Researcher: The target is a THAP-type domain-containing protein from Nitrospirota.

Target sequence: MHDLTCLIKGCQARVYAPAGTHSICREHFLNFLTWRRRKGPQMFLKYAGMTMEERDPFVAEWANTIRVEEVPTAAVPKS

Starting antibody Fv, numbered sequentially along each chain: VH: QVKLVESGGGVVQPGRSLRLSCEASGFTFDDDHDHWVRQAPGKGLEWVAVISSDGRVKYYADSVKGRFTISRDNSKNTVFMQMDSLRAEDTAVYYCHRGNWDDDYANDYWGQGTLVTVSS VL: DIQMTQSPSTLSASVGDRVTITCRASQSVVEWLAWYQQKAGKAPKLLIYKASNLQSGVPSRFSGSGSETDFTLTISSLQPDDVATYYCQQLYTPPFTFGQGTKVEIK

Co-folded model of the target and the binder:
Amino acid sequence: MHDLTCLIKGCQARVYAPAGTHSICREHFLNFLTWRRRKGPQMFLKYAGMTMEERDPFVAEWANTIRVEEVPTAAVPKS
Amino acid sequence: QVKLVESGGGVVQPGRSLRLSCEASGFTFDDDHDHWVRQAPGKGLEWVAVISSDGRVKYYADSVKGRFTISRDNSKNTVFMQMDSLRAEDTAVYYCHRGNWDDDYANDYWGQGTLVTVSS
Amino acid sequence: DIQMTQSPSTLSASVGDRVTITCRASQSVVEWLAWYQQKAGKAPKLLIYKASNLQSGVPSRFSGSGSETDFTLTISSLQPDDVATYYCQQLYTPPFTFGQGTKVEIK
Repeated sequence: MHDLTCLIKGCQARVYAPAGTHSICREHFLNFLTWRRRKGPQMFLKYAGMTMEERDPFVAEWANTIRVEEVPTAAVPKS
Repeated sequence: QVKLVESGGGVVQPGRSLRLSCEASGFTFDDDHDHWVRQAPGKGLEWVAVISSDGRVKYYADSVKGRFTISRDNSKNTVFMQMDSLRAEDTAVYYCHRGNWDDDYANDYWGQGTLVTVSS
Repeated sequence: DIQMTQSPSTLSASVGDRVTITCRASQSVVEWLAWYQQKAGKAPKLLIYKASNLQSGVPSRFSGSGSETDFTLTISSLQPDDVATYYCQQLYTPPFTFGQGTKVEIK
């Protein structure tokens, strides 16, 4: 059984592809691919040859660039 | 400082094979990638293939995919290209190119080129 | 594949002229573009990397600009030593395609 959830916090889209040892949806897959290409050919070629575990730090770096909308709790409206 | 020397070019009939070598001497950088770039007589540059420094990643131009194989032997600091099923349109000077660049610097090393002529 | 189109194909100019060569990519390559100079009978030589960075040892009269799809190589004051063919190459995604070249001559 291979029901996996997208790595991106708050994303509920169906899993499409691996990202390191994690899984991501199609939209985030395309976003991550673009992110890797924009980093340049050195990064792009290096990543392509990595194991899943070697990829995880780069997946984490990319995932930190993804904006997740959150509504602040009661502390925001004080005052 | 880094010197690249290609060898293995020559005249062959269509359908035959050749193996090119590119031997590097001098300091080498761990992250430099190796490319083959060719230039038909009187024509422009055409990118052919790349191999990563550790040999795990290879890409080819569509015109050579399935016929050419790039490889490397890091103990000899040498990159190879096996060229099978050669065609007349493969006639060119073949350069090896070792390079990499980031925001602050670039490495750019070229060999002198080796001529491959495919003629009946 | 990303096609790289250079303009013009041939350029004649006088010593001291400002020379501009353009390179257009069929889709965005961000800034992953290099410019090379090739003199007759010799291997290419890198002039500009990452669109605008001048390679060590290249005269400061050479400069590069642009991003995404439209790139320019400029020679601020053409010298006799600049007679050569110039190529752009995208290094964004394989295959790492070259432009068709621009031959620069002194008239």

Modeller: All structures and binding effects here are computed rather than measured.

Researcher: Does VH W101E+N107G with VL T93I strengthen the antibody's hold on the target?

Modeller: No, predicted binding stays roughly where it was. Neither design has a reliable placement on the target, so contacts explain nothing here. The start remains the baseline.

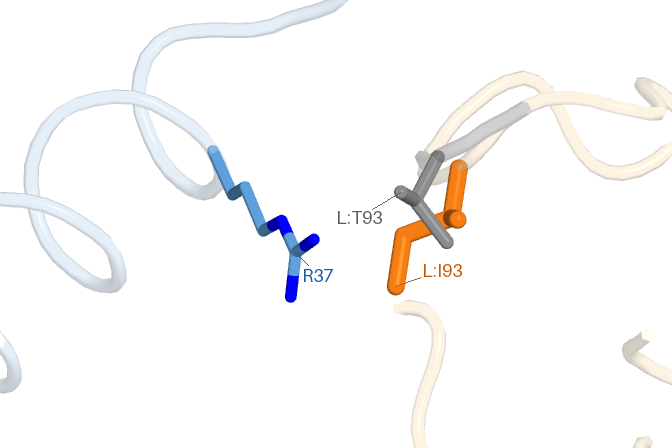
VL T93I is shown with target R37, with old side chains gray, new ones orange and target residues blue. Throughout, dashed lines are the polar contacts of just the one model drawn; the text follows the consensus of the predictions, so the two can differ.

Researcher: True or false: the VL F96Y mutant binds less tightly than the baseline.

Modeller: False; it is predicted to bind more tightly and becomes the baseline. The antibody now takes a defined position, with VL Y96 grazing target P41, F44 and L45. Tyrosine keeps the ring and adds a hydroxyl, though these light contacts don't show why that helps.

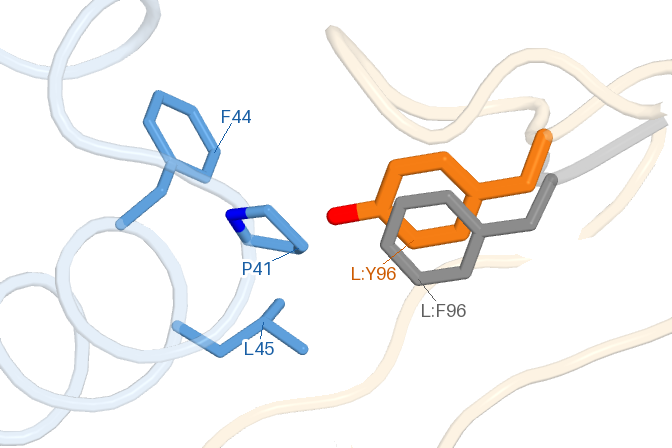
VL F96Y is shown with target P41, F44 and L45.

Researcher: What's the likely effect of VH H33N+W101Y with VL P94L?

Modeller: A predicted gain in binding, and all three carry forward. VH H33 rested against target Q42 and L45; asparagine keeps the L45 packing and hydrogen-bonds to Q42, a natural pairing of amides. VH 101 loses its faint Q42 contact, and VL 94 goes from packing against target F44 to brushing F44 and L45.

Elsewhere, VH R56 gains a salt bridge to target E54, and VH D102 meets target G40 and bonds to Q42's backbone, while VL T93 loses its hydrogen bond to target R37. No single substitution can take the credit.

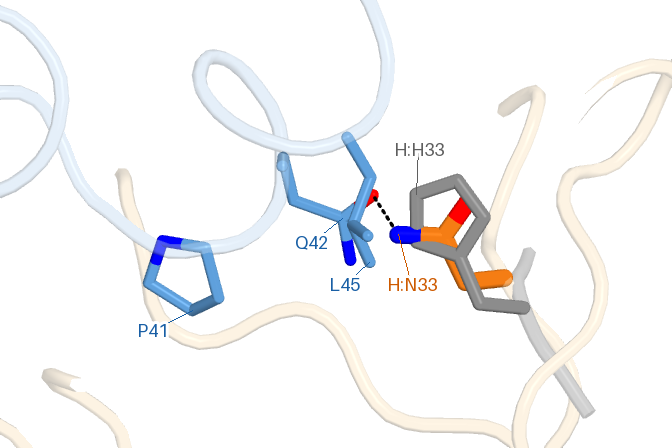
VH H33N is shown with target P41, Q42 and L45.

Researcher: Does VH R56D+V57R with VL V30I weaken or strengthen the association?

Modeller: It weakens it greatly in the prediction, leaving no dependable binding mode. VH R56 engaged target G49 and E54, VH V57 lay against target A48, and VL V30 against target R38. Aspartate may repel E54, and arginine may fit poorly in valine's small nonpolar spot. The baseline stays.

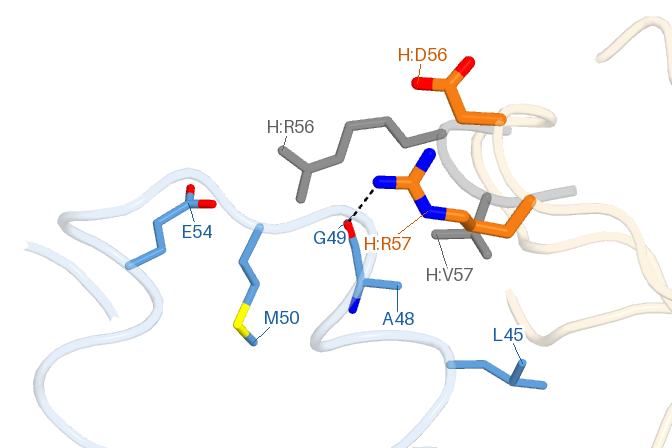
VH R56D+V57R is shown with target A48, G49 and E54.

Researcher: Does VH D32N+R56I with VL Y96T strengthen binding?

Modeller: No, predicted binding gets far weaker, and the mutant cannot be placed reliably. In the baseline, VH D32 only skims target Q42. The likelier costs are removing VH R56's polar groups beside target G49 and E54, and VL Y96's ring from target P41.

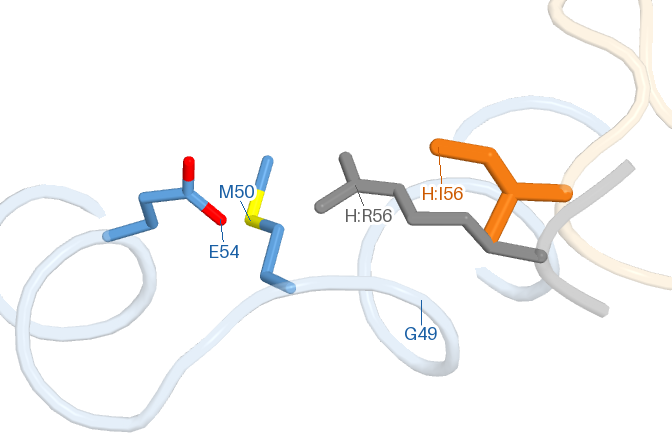
VH R56I is shown with target G49, M50 and E54.

Researcher: True or false: VH S52A+G99T with VL T93I binds less tightly than the baseline.

Modeller: False; modelled binding is tighter, making this the new baseline. VH A52 brushes target L45, where serine had no lasting contact. VH 99 trades a backbone hydrogen bond to target Q42 for a light touch, and VL I93 lies against target R37 as threonine did.

VH D31's backbone now bonds to Q42 and VL L91 meets target P41, while VH N33 loses its Q42 bond and VH R56 loses its packing and salt bridge at target G49 and E54. Isoleucine may suit the nonpolar stretch of R37's side chain, but its share isn't isolated.

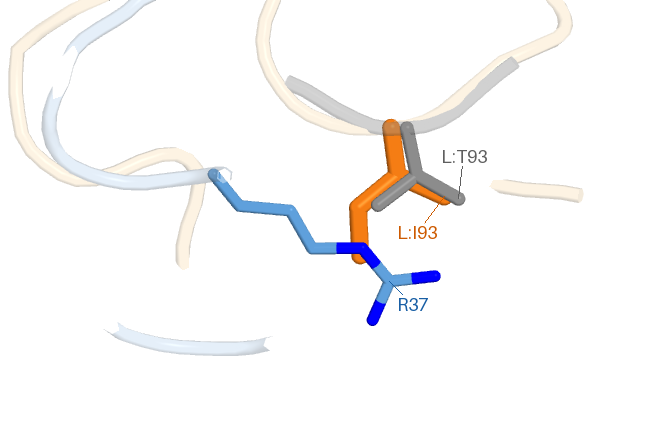
VL T93I is shown with target R37.

Researcher: What's the likely effect of VH N33H+T99V with VL I93T?

Modeller: A large predicted loss. VL T93 only grazes target R37, where isoleucine packed, and VH 99 still skims target Q42. Yet VH H33 keeps target L45 and adds packing and a backbone bond at Q42, and VH R56 regains its salt bridge. The contacts don't explain so large a drop.

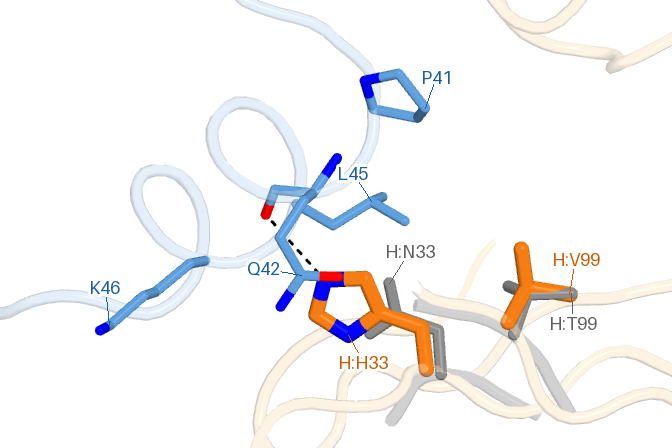
VH N33H+T99V is shown with target P41, Q42, L45 and K46.

Researcher: Does VH D31N+V57I+Y101N weaken or strengthen the association?

Modeller: It is expected to weaken it. VH 31 keeps its backbone bond to target Q42, VH 57 extends its packing from target A48 to G49 too, and VH 101 brushes target P41 as well as Q42. With no contact lost, the cause is unclear.

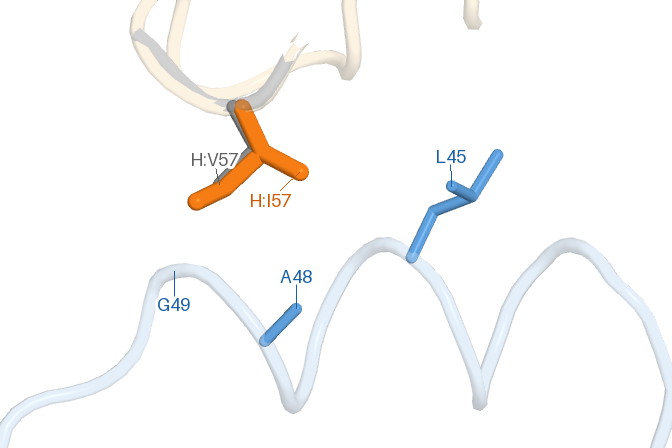
VH V57I is shown with target L45, A48 and G49.

Researcher: Does VL L91Y strengthen the antibody's hold?

Modeller: No, computed binding gets much weaker. Tyrosine sits against target P41 as leucine did, but VL Y96 loses its own packing there, and VH N33 exchanges packing against target L45 for a bond to Q42. The bulkier ring probably displaces its neighbours.

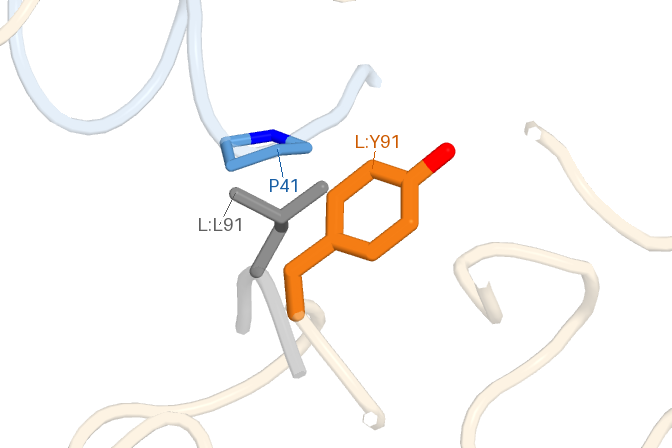
VL L91Y is shown with target P41.

Researcher: True or false: the VH D32L+V50L+Y101H mutant binds less tightly than the baseline.

Modeller: False; predicted binding is roughly equal, and the baseline stays. The longer VH L50 presses on target L45, which valine only grazed. VH 32 loses its faint contact with target Q42, and VH 101 shifts its own to P41. VH D31 gains a salt bridge to target K46 and VH N33 a bond to Q42, but VH N100 and VL L91 lose their packing. These changes may cancel.

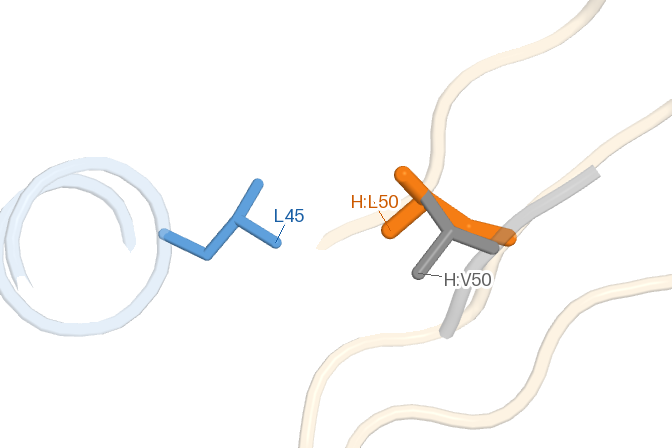
VH V50L is shown with target L45.

Researcher: What's the likely effect of VH D54S?

Modeller: No real change is predicted, so it isn't kept. Both side chains only skim target G49, suggesting the charge matters little. New contacts from VH D31, N33 and A52 to target K46, Q42 and L45, respectively, bring no evident benefit.

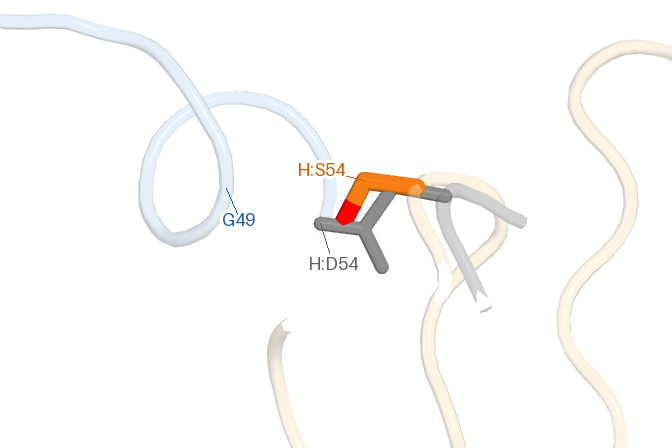
VH D54S is shown with target G49.

Researcher: Does VH N33A with VL I93R+Y96S weaken or strengthen the association?

Modeller: It weakens the modelled association sharply. VH 33's packing against target L45 fades to a touch, VL S96 loses target P41, and VL R93 still lies against target R37 but brings like charges together. Lost packing and repulsion plausibly outweigh contacts gained elsewhere in VH.

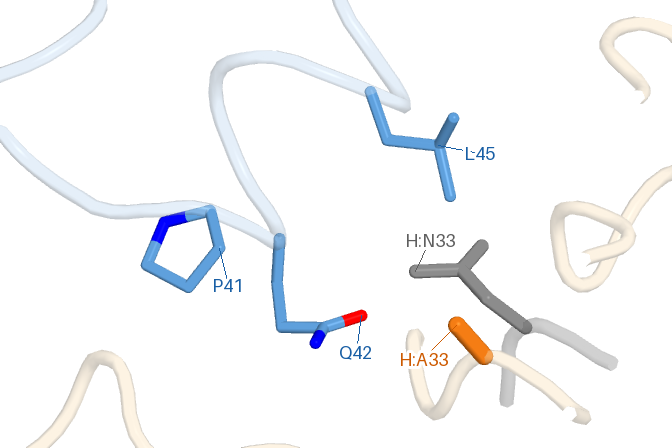
VH N33A is shown with target P41, Q42 and L45.

Researcher: Does VL W32Y strengthen binding?

Modeller: No, predicted binding gets weaker. Tryptophan bonds to target R38's backbone and covers K39, G40 and P41. Tyrosine adds a bond to G40's backbone but packs against R38 instead of K39. Tryptophan's broader face may matter more than an extra hydrogen bond.

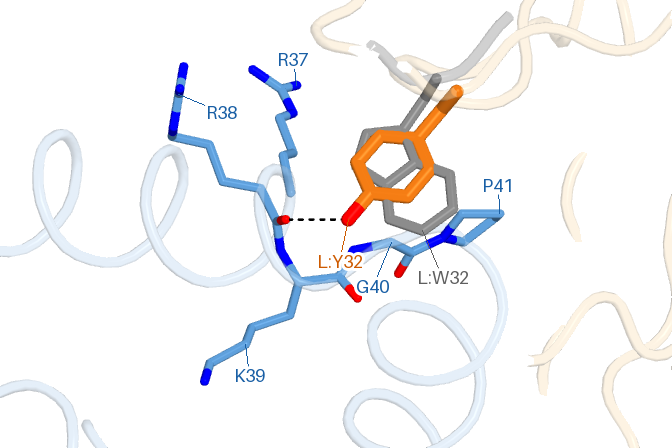
VL W32Y is shown with target R38, K39, G40 and P41.

Researcher: True or false: VH D54L+T99E with VL W32Q binds less tightly than the baseline.

Modeller: True, it is predicted to bind far less tightly, with no trustworthy placement. VH D54 and T99 only brushed target G49 and Q42, so losing VL W32's ring over target K39 to P41 is a plausible cause, though the other substitutions may contribute.

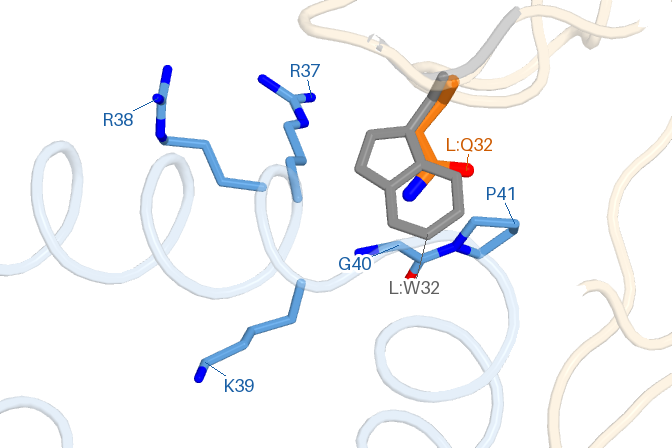
VL W32Q is laid onto the baseline's pose, with target R37 to P41.

Researcher: What's the likely effect of VL Y96V?

Modeller: A large loss in predicted binding. Valine seems too short to reach target P41 as tyrosine did, and VH N33 also stops packing against target L45. Contacts gained by VH N33 and R56, including the salt bridge to target E54, don't compensate.

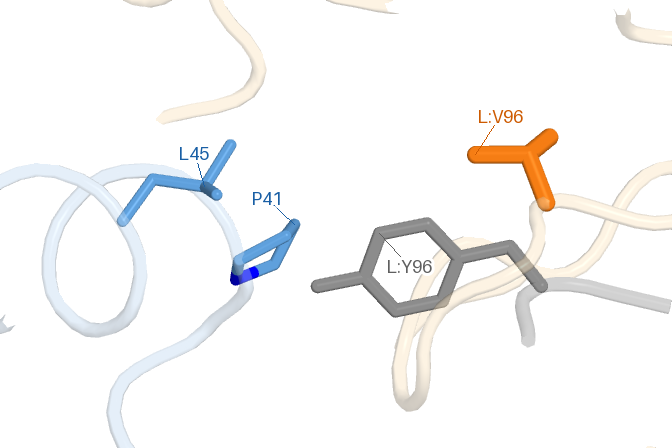
VL Y96V is shown with target P41 and L45.

Researcher: Does VL W32S+L91M+I93W weaken or strengthen the association?

Modeller: It is predicted to weaken it greatly. VL 91 and 93 still meet target P41 and R37, but VL S32 gives up tryptophan's contacts and merely grazes R37. VL Y92 and VH D31 lose contacts with target R38 and Q42, while VH N33 shifts toward P41 and Q42. The missing ring at VL 32 is again a suspect, though not isolated.

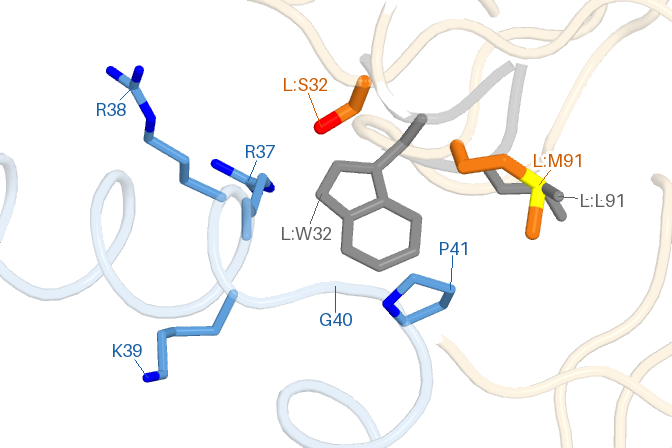
VL W32S+L91M is shown with target R37 to P41.

Researcher: Which design is best overall?

Modeller: The one carrying VH H33N+S52A+G99T+W101Y and VL T93I+P94L+F96Y. It has a confidently modelled interface and is predicted to bind far better than the start.

Its sequence: VH: QVKLVESGGGVVQPGRSLRLSCEASGFTFDDDNDHWVRQAPGKGLEWVAVIASDGRVKYYADSVKGRFTISRDNSKNTVFMQMDSLRAEDTAVYYCHRTNYDDDYANDYWGQGTLVTVSS VL: DIQMTQSPSTLSASVGDRVTITCRASQSVVEWLAWYQQKAGKAPKLLIYKASNLQSGVPSRFSGSGSETDFTLTISSLQPDDVATYYCQQLYILPYTFGQGTKVEIK

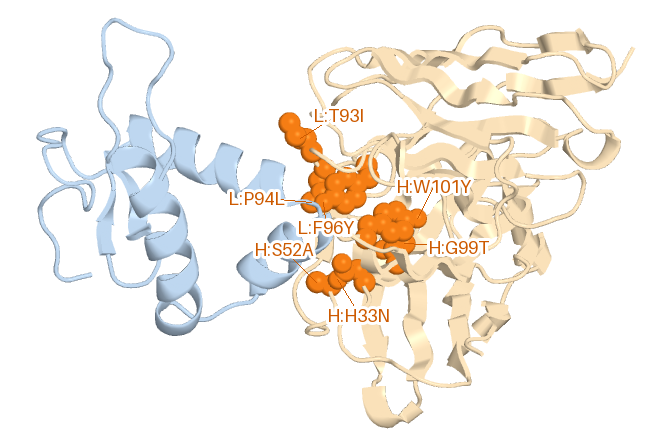
The final complex shows the target in pale blue and the antibody in pale orange, with side chains changed from the start as orange spheres.

Researcher: What does this target want from a binder?

Modeller: The predictions favor well-fitted aromatic and nonpolar packing around target P41: tryptophan at VL 32, which also bonds to target R38's backbone, leucine at VL 91, and tyrosine at VL 96, where even phenylalanine does less well. VL V30, Y92 and I93 cover target R37 and R38.

In VH, D31's backbone and N100 engage target Q42, N33 and Y59 lie against target L45, compact V57 meets target A48, and R56 bonds to target G49's backbone, though none of these is changed alone.

The predictions argue against shrinking VL 32 or 96 or putting tyrosine at VL 91 and, less certainly, against replacing VH R56 or placing positive charge beside target R37. They favor preserving the packing around target P41 over adding hydrogen bonds or salt bridges.